A tryptophan sits among the leucines and tyrosines of a helical surface on the target, a TIGR02444 family protein from Photobacterium. Glutamines and charged side chains complete the site, and the binder modelled against it is a nanobody.

The target sequence is: MSATEHPREKNFQADLFWRFCLQHYSSGGVSQACLQLQDEFKGNVNLALLLHWLDTQHYALSATEISQLEQALAATETQLTAYRQLRRTLKPQLDSAGYQQMIDFELMLEQNQQQDLIQCLNHLAEQPRAALPPPANNLGQYCQRLQADSLTTQIQG

The starting nanobody is: EVQLLESGGGEVQPGGSLRLSCAASGFLISSSFTHWYRQAPGKQREWVSTISKGGSTYYASSVKGRFTISRDNAKNTLYLQMSSLRAEDTAVYYCAKLSIDDETGILYFYWGQGTLVTVKP

Structure prediction before any mutation:
Amino acid sequence: MSATEHPREKNFQADLFWRFCLQHYSSGGVSQACLQLQDEFKGNVNLALLLHWLDTQHYALSATEISQLEQALAATETQLTAYRQLRRTLKPQLDSAGYQQMIDFELMLEQNQQQDLIQCLNHLAEQPRAALPPPANNLGQYCQRLQADSLTTQIQG
Amino acid sequence: EVQLLESGGGEVQPGGSLRLSCAASGFLISSSFTHWYRQAPGKQREWVSTISKGGSTYYASSVKGRFTISRDNAKNTLYLQMSSLRAEDTAVYYCAKLSIDDETGILYFYWGQGTLVTVKP
């Protein structure tokens, strides 16, 4: 019996993804490109950042797998949309500490969406998969489908 | 108004220890993601450590095993215990709170003014 332990590329960690996003989002131009993807092209920023993160790790997804990740967003995207409206409505009625509690809860909802994506990704990684040609181009595929090709290099930073 | 005030910096010999504090107001540390960053002269600000709302802790590889982030929720204060200090740890240390811009929805940080840590060569 061989006991060779392979690194667990298919056990992606939500906390590592979150930290990557915080670092990457602060790079010049990335946050503006993500906003444009969301507002002009109806893309999801957490998914775009996940796909970029996987590209940096040379982990390629099929178009079907990217579509399955998109489906994993539905429940949390509904929650986030509703919560953002509530936060903006209540802002004039709250002091700083109260408003920051709404902000902190919204950040938890963002993290929950990332957790849903990571759970879906790990499920996909456990299944038999065809090898895909290098290099990984997950973000490029996603942006191309949204007709947002020009944003790919800006989101990459 | 969100405010963050760092203290505890100073000069130390290599291998020494310091504890940094960050007193917070205008938000609850127990409900937030709060962080330590550092900036060496002439370099970009770099991430050091994070503590999540639930208390999970995370570290940059350069400090893992030597630095410990913690908080005291009753005092609304974030801490960074630094040990086995090296010359490359010399920097201004900042605490930070993650937030969201009202108008754009863009993530950004509130920053303190910083506290200087100098590790003598």

At the outset, the binder's CDR3 loop lays L98 against that tryptophan, target W18, and I100 against target I103, E106 and L107. Binder K97 and D102 form salt bridges with target D104 and K91, respectively, while CDR1, CDR2 and the framework add further contacts. Every structure and binding effect described here comes from computation, and none has been measured. Each variant is compared with the parent sequence, meaning the best design up to that point.

The variant with L to T at position 28 looks, in the prediction, like neither a better nor a worse binder than the parent sequence. This CDR1 leucine only grazes target Q101 and D104, and the smaller, more polar threonine does the same, so there seems to be little to gain or lose. L28 stays.

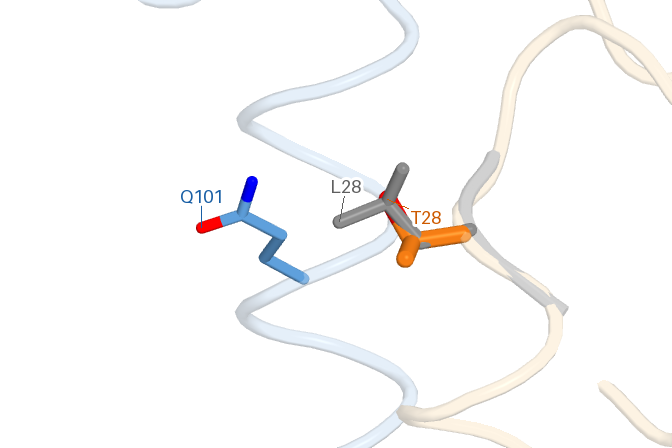
L to T at position 28 is shown beside target Q101, with the old side chain gray, the new one orange and the target residue blue. The close-ups each come from a single predicted structure, whose polar contacts are dashed; the discussion ignores those that don't recur across predictions.

Here's the takeaway for S to F at position 99: predicted binding deteriorates sharply. The CDR3 serine lies lightly against target Q100, I103 and L107, but with phenylalanine the binder cannot be placed reliably on the target. A light contact need not mean spare room, and the ring may simply be too large. The swap is dropped.

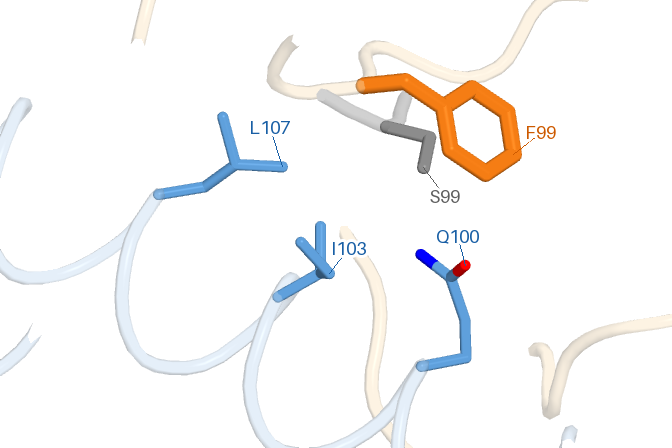
S to F at position 99 is shown with target Q100, I103 and L107.

Once S to K at position 99 is in the sequence, affinity is expected to be much lower. Again, no dependable model of the complex emerges. Lysine is flexible and charged while phenylalanine is rigid and nonpolar, so their shared bulk is the likeliest problem. The parent sequence keeps S99.

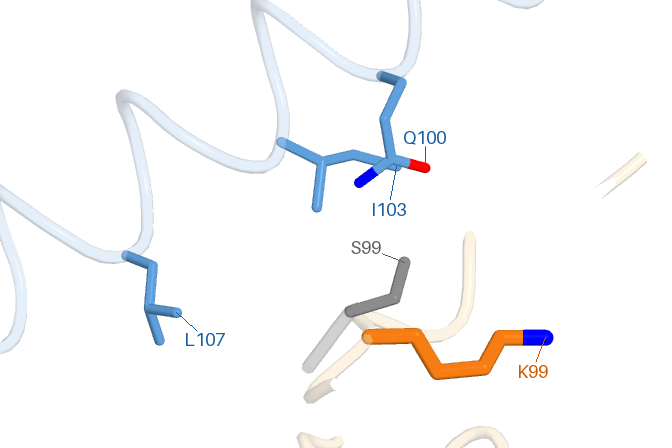
S to K at position 99 is shown with target Q100, I103 and L107.

Upon swapping Y to E at position 58, the complex is predicted to form more readily. The CDR2 tyrosine rests against target D15, whereas glutamate makes a salt bridge with target R19. This brings a negative charge close to D15, but attraction to the arginine apparently outweighs that repulsion. The variant becomes the parent sequence.

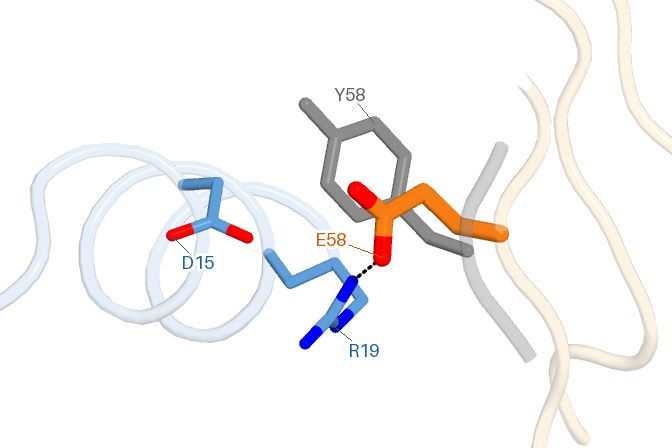
Y to E at position 58 is shown with target D15 and R19.

The model suggests that D to W at position 102 leaves affinity far lower than before. In CDR3, the aspartate pairs with target K91 and both touches and hydrogen bonds to target Y99. Tryptophan instead leans on target R88 and K91, and binder F33 loses contact with target L107. A broad ring seems a poor substitute for a carboxylate beside these basic residues, and D102 is retained.

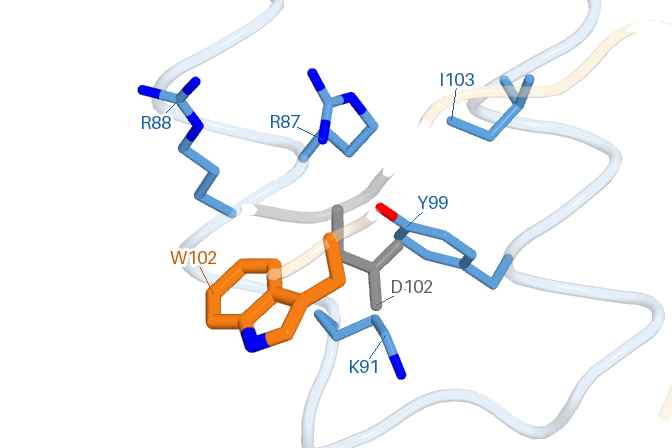
D to W at position 102 is shown with target R87, R88, K91, Y99 and I103.

If F to V at position 27 is introduced, binding is predicted to weaken greatly. Valine still meets target Q100, as phenylalanine does, but other contacts shift. Binder V2 leaves target Q100, binder S32 loses its hydrogen bond to target D104, and binder F33 trades target L107 for W18. A new backbone hydrogen bond between binder D102 and target R87 does not compensate. The aromatic ring may hold CDR1 in shape, and it stays.

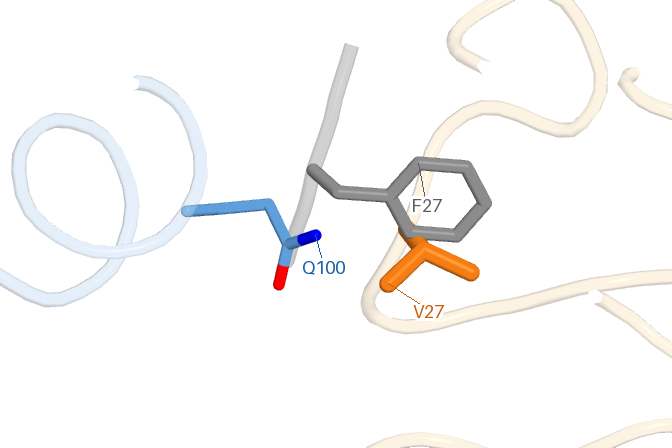
F to V at position 27 is shown with target Q100.

The variant combining S to T at position 99 with L to I at position 107 is modelled as binding about as well as the parent sequence. Threonine keeps serine's glancing contacts, consistent with room for a small residue there. The CDR3 isoleucine retains leucine's contact with target Y25 and reaches target L107 and E110, while binder D102 gains a salt bridge to target R87. These additions bring no clear benefit, and neither swap is kept.

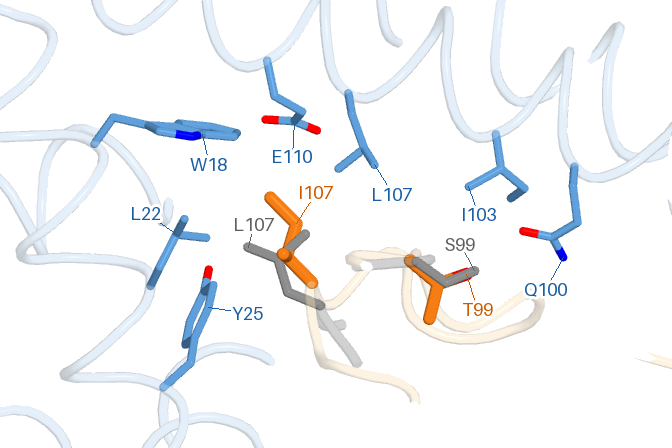
S to T at position 99 and L to I at position 107 are shown with target W18, L22, Y25, Q100, I103, L107 and E110.

For G to D at position 105, the takeaway is that computed binding improves. The CDR3 glycine has no lasting contact with the target, but aspartate lies against target R84 and forms salt bridges with R87 and R88. This arginine cluster plausibly more than offsets repulsion from nearby target E106. Elsewhere, binder G26 and Y37 gain hydrogen bonds to the backbones of target A97 and L22, respectively, and binder K97 settles against target Q100. D105 joins E58 in the parent sequence.

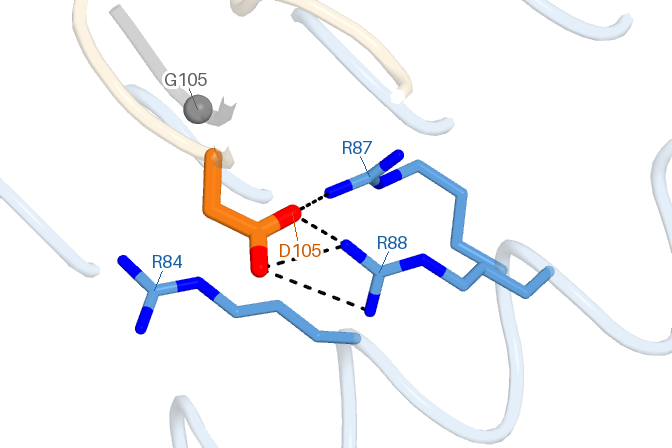
G to D at position 105 is shown with target R84, R87 and R88.

Once S to T at position 56 is in place, predicted affinity is essentially unchanged. Neither side chain at this CDR2 position engages the target consistently, so the extra methyl group presumably has nothing to act on. S56 remains.

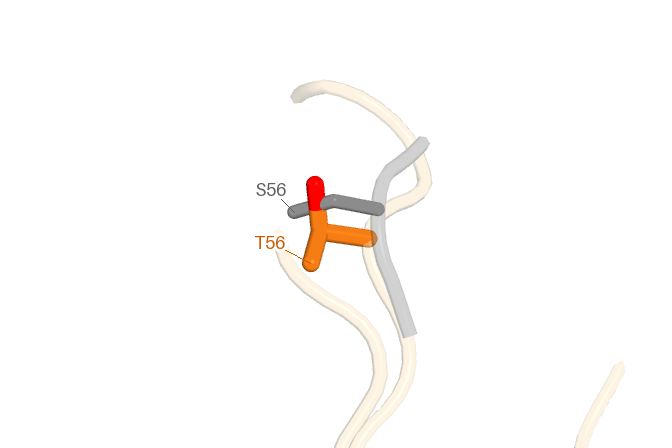
S to T at position 56 is shown with no target residue near enough to draw.

Upon swapping K to Q at position 97 and L to S at position 98, the complex is expected to form far less readily. In the parent sequence, lysine bonds with target Q100 and D104, and leucine nestles against target W18 and L107. The variant sits differently on the target, with glutamine against target L22 and serine just brushing it. A charge and a hydrophobic side chain disappear together, so the loss cannot be assigned to either alone. Both swaps are discarded.

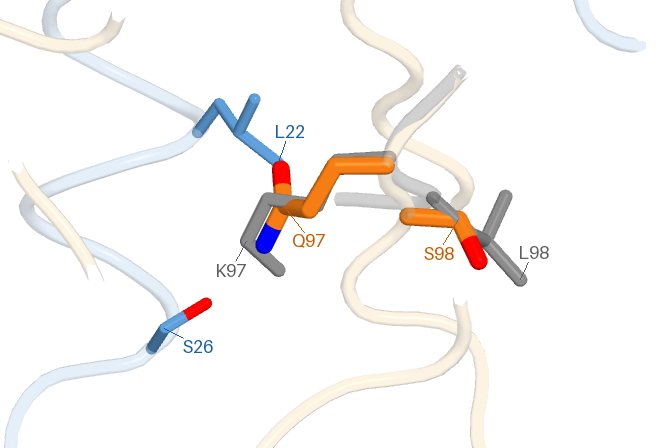
K to Q at position 97 and L to S at position 98 are shown with target L22 and S26, with the old binder overlaid on the new placement.

The model suggests that S to T at position 31 leaves affinity about where it was. The CDR1 serine only skims target D104, while threonine hydrogen bonds to it. Meanwhile, a backbone hydrogen bond between binder D102 and target R88 is lost. The changes may cancel, or the new bond may offer little over bonding to water. The swap is not carried forward.

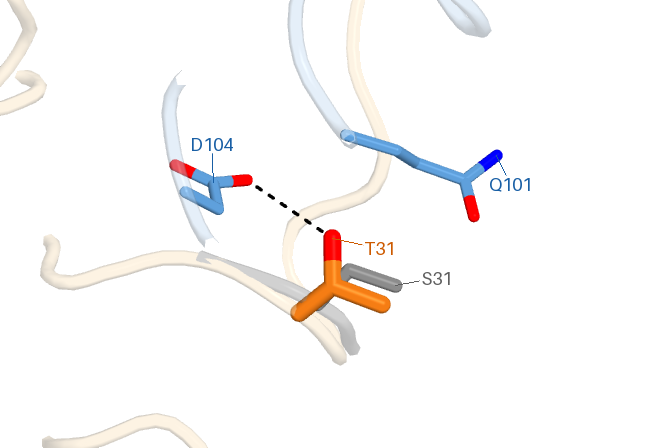
S to T at position 31 is shown with target Q101 and D104.

If L to N at position 98 enters the binder, binding is expected to weaken severely. Leucine covers target W18 and L107, whereas the asparagine variant has no convincing bound arrangement. The side chains are similar in size, which points to polarity as the problem: an amide is costly to bury against nonpolar surface. L98 is kept.

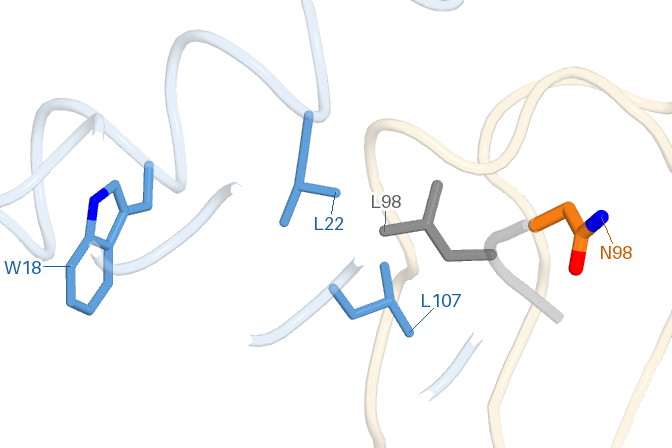
L to N at position 98 is shown with target W18, L22 and L107.

The variant with K to L at position 97 looks like a worse binder than the parent sequence in the model. Leucine still touches target Q100, but cannot make lysine's hydrogen bond to it or the salt bridge with target D104. Binder V2 also loses its contact with Q100. The charged tip of lysine therefore appears to matter, and K97 stays.

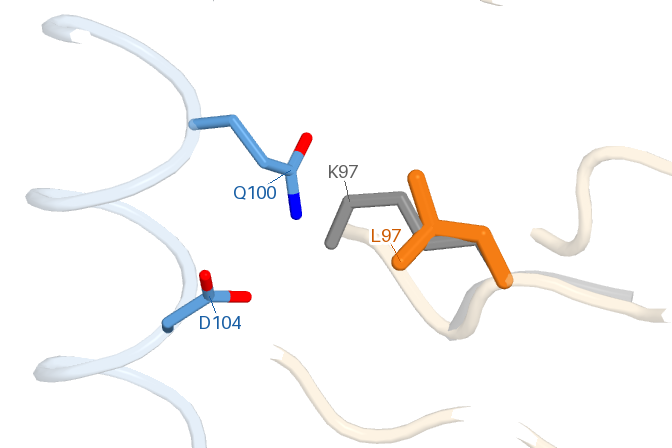
K to L at position 97 is shown with target Q100 and D104.

Here's the takeaway for S to A at position 32: predicted binding holds steady. Removing the hydroxyl from this CDR1 residue removes a hydrogen bond to target D104 and leaves only a faint contact. That bond seems dispensable, perhaps because binder K97 also pairs with D104. The parent sequence is unchanged.

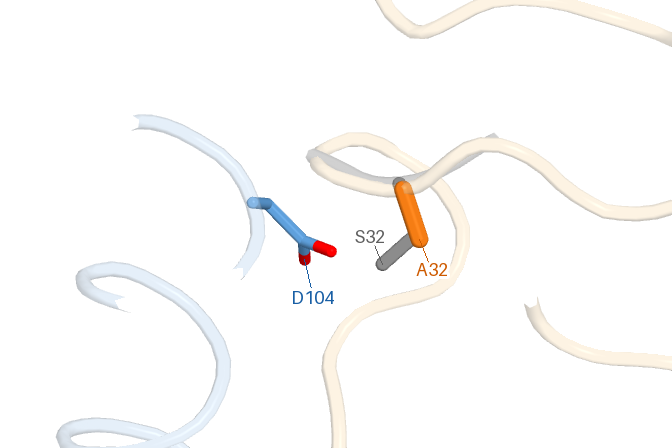
S to A at position 32 is shown with target D104.

With Y to P at position 59 in the sequence, affinity is expected to stay about the same. Both residues make only marginal contact with target R19, and CDR2 appears to tolerate proline's restricted backbone. Binder W111 picks up a contact with target S26, to no evident effect. Y59 remains.

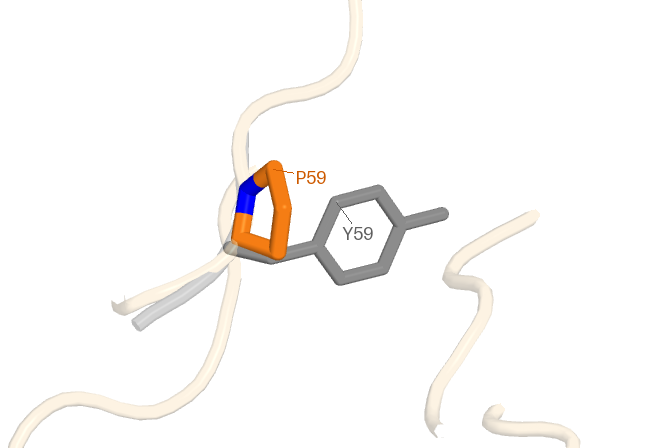
Y to P at position 59 is shown with no target residue within drawing distance.

After swapping L to M at position 98, the modelled complex forms about as readily as before. Methionine preserves the contacts with target W18 and L107 and also reaches target L22. Set beside the asparagine result, this suggests that the position needs hydrophobic bulk more than leucine's exact shape. With no clear gain, L98 stays.

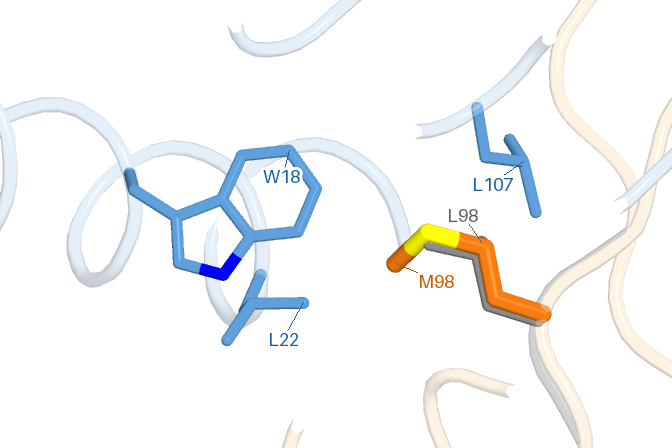
L to M at position 98 is shown with target W18, L22 and L107.

According to the model, D to N at position 105 leaves affinity roughly where it was. Asparagine still rests on target R84 and replaces the salt bridges to R87 and R88 with hydrogen bonds. It also removes the repulsion from target E106, which may balance the weaker attraction. A full charge thus seems optional here, though the parent sequence keeps D105.

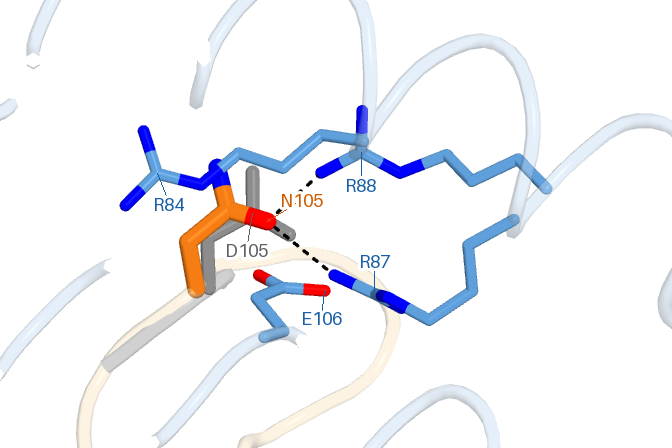
D to N at position 105 is shown with target R84, R87, R88 and E106.

If S to A at position 32 and I to L at position 106 are introduced together, binding is predicted to improve. Alanine again gives up the hydrogen bond to target D104. In CDR3, isoleucine contacts target L35, while leucine, which branches farther from the backbone, fits among target Y25, C34, L35, Q38 and V45. Binder L28 gains contact with target Q101 and binder D102 forms a salt bridge with target R87, although hydrogen bonds from binder Y37 to target L22 and from binder L107 to target Y25 are lost. Because the alanine swap alone is neutral in the same parent sequence, the leucine probably supplies the gain. Both swaps are kept.

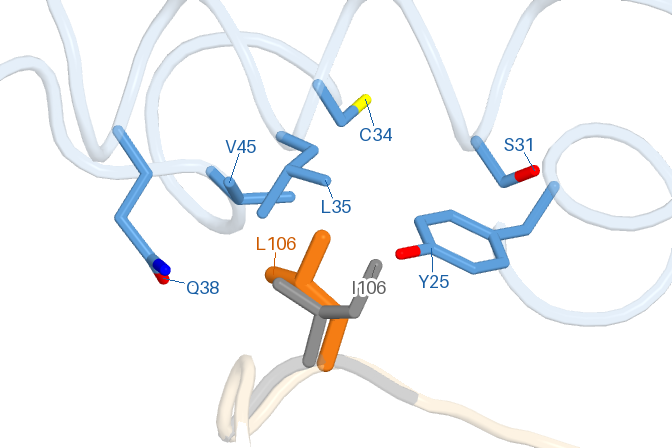
I to L at position 106 is shown with target Y25, S31, C34, L35, Q38 and V45.

The best design overall carries A32, E58, D105 and L106. Its interface is modelled with confidence, and it is predicted to bind far better than the starting nanobody.

Its sequence is: EVQLLESGGGEVQPGGSLRLSCAASGFLISSAFTHWYRQAPGKQREWVSTISKGGSTEYASSVKGRFTISRDNAKNTLYLQMSSLRAEDTAVYYCAKLSIDDETDLLYFYWGQGTLVTVKP

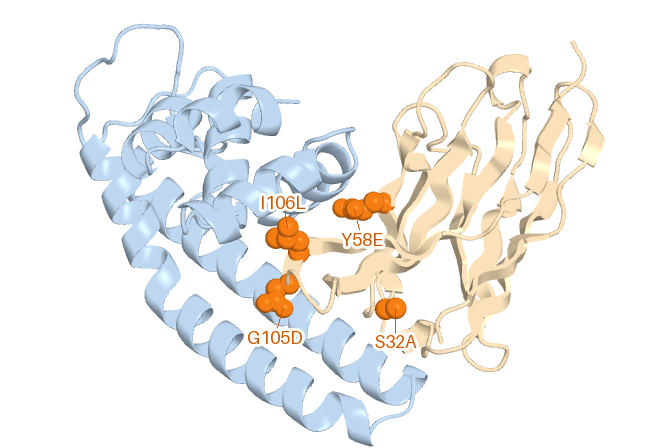
The whole final complex shows the target in pale blue and the binder in pale orange, with side chains that differ from the start as orange spheres.

For this target, the predictions favor a binder whose CDR3 combines hydrophobic contacts with well-placed polar groups. Position 98 needs a nonpolar side chain, leucine or methionine, against target W18, L22 and L107. Leucine appears preferable at position 106, among the residues around target L35. Binder I100 also lies in the interface, though no variant tests it.

Around these contacts, the predictions favor lysine at position 97 for target Q100 and D104, aspartate at 102 for target K91 and Y99, and aspartate or asparagine at 105 for target R84, R87 and R88. Outside CDR3, they favor glutamate at 58 facing target R19 and phenylalanine at 27 beside target Q100. Binder positions 28, 31, 32, 56, 59 and 107 tolerate the swaps tried. To preserve predicted affinity, avoid a large residue at 99, a polar one at 98, a smaller replacement for the ring at 27, and hydrophobic substitutes for the charges at 97 and 102.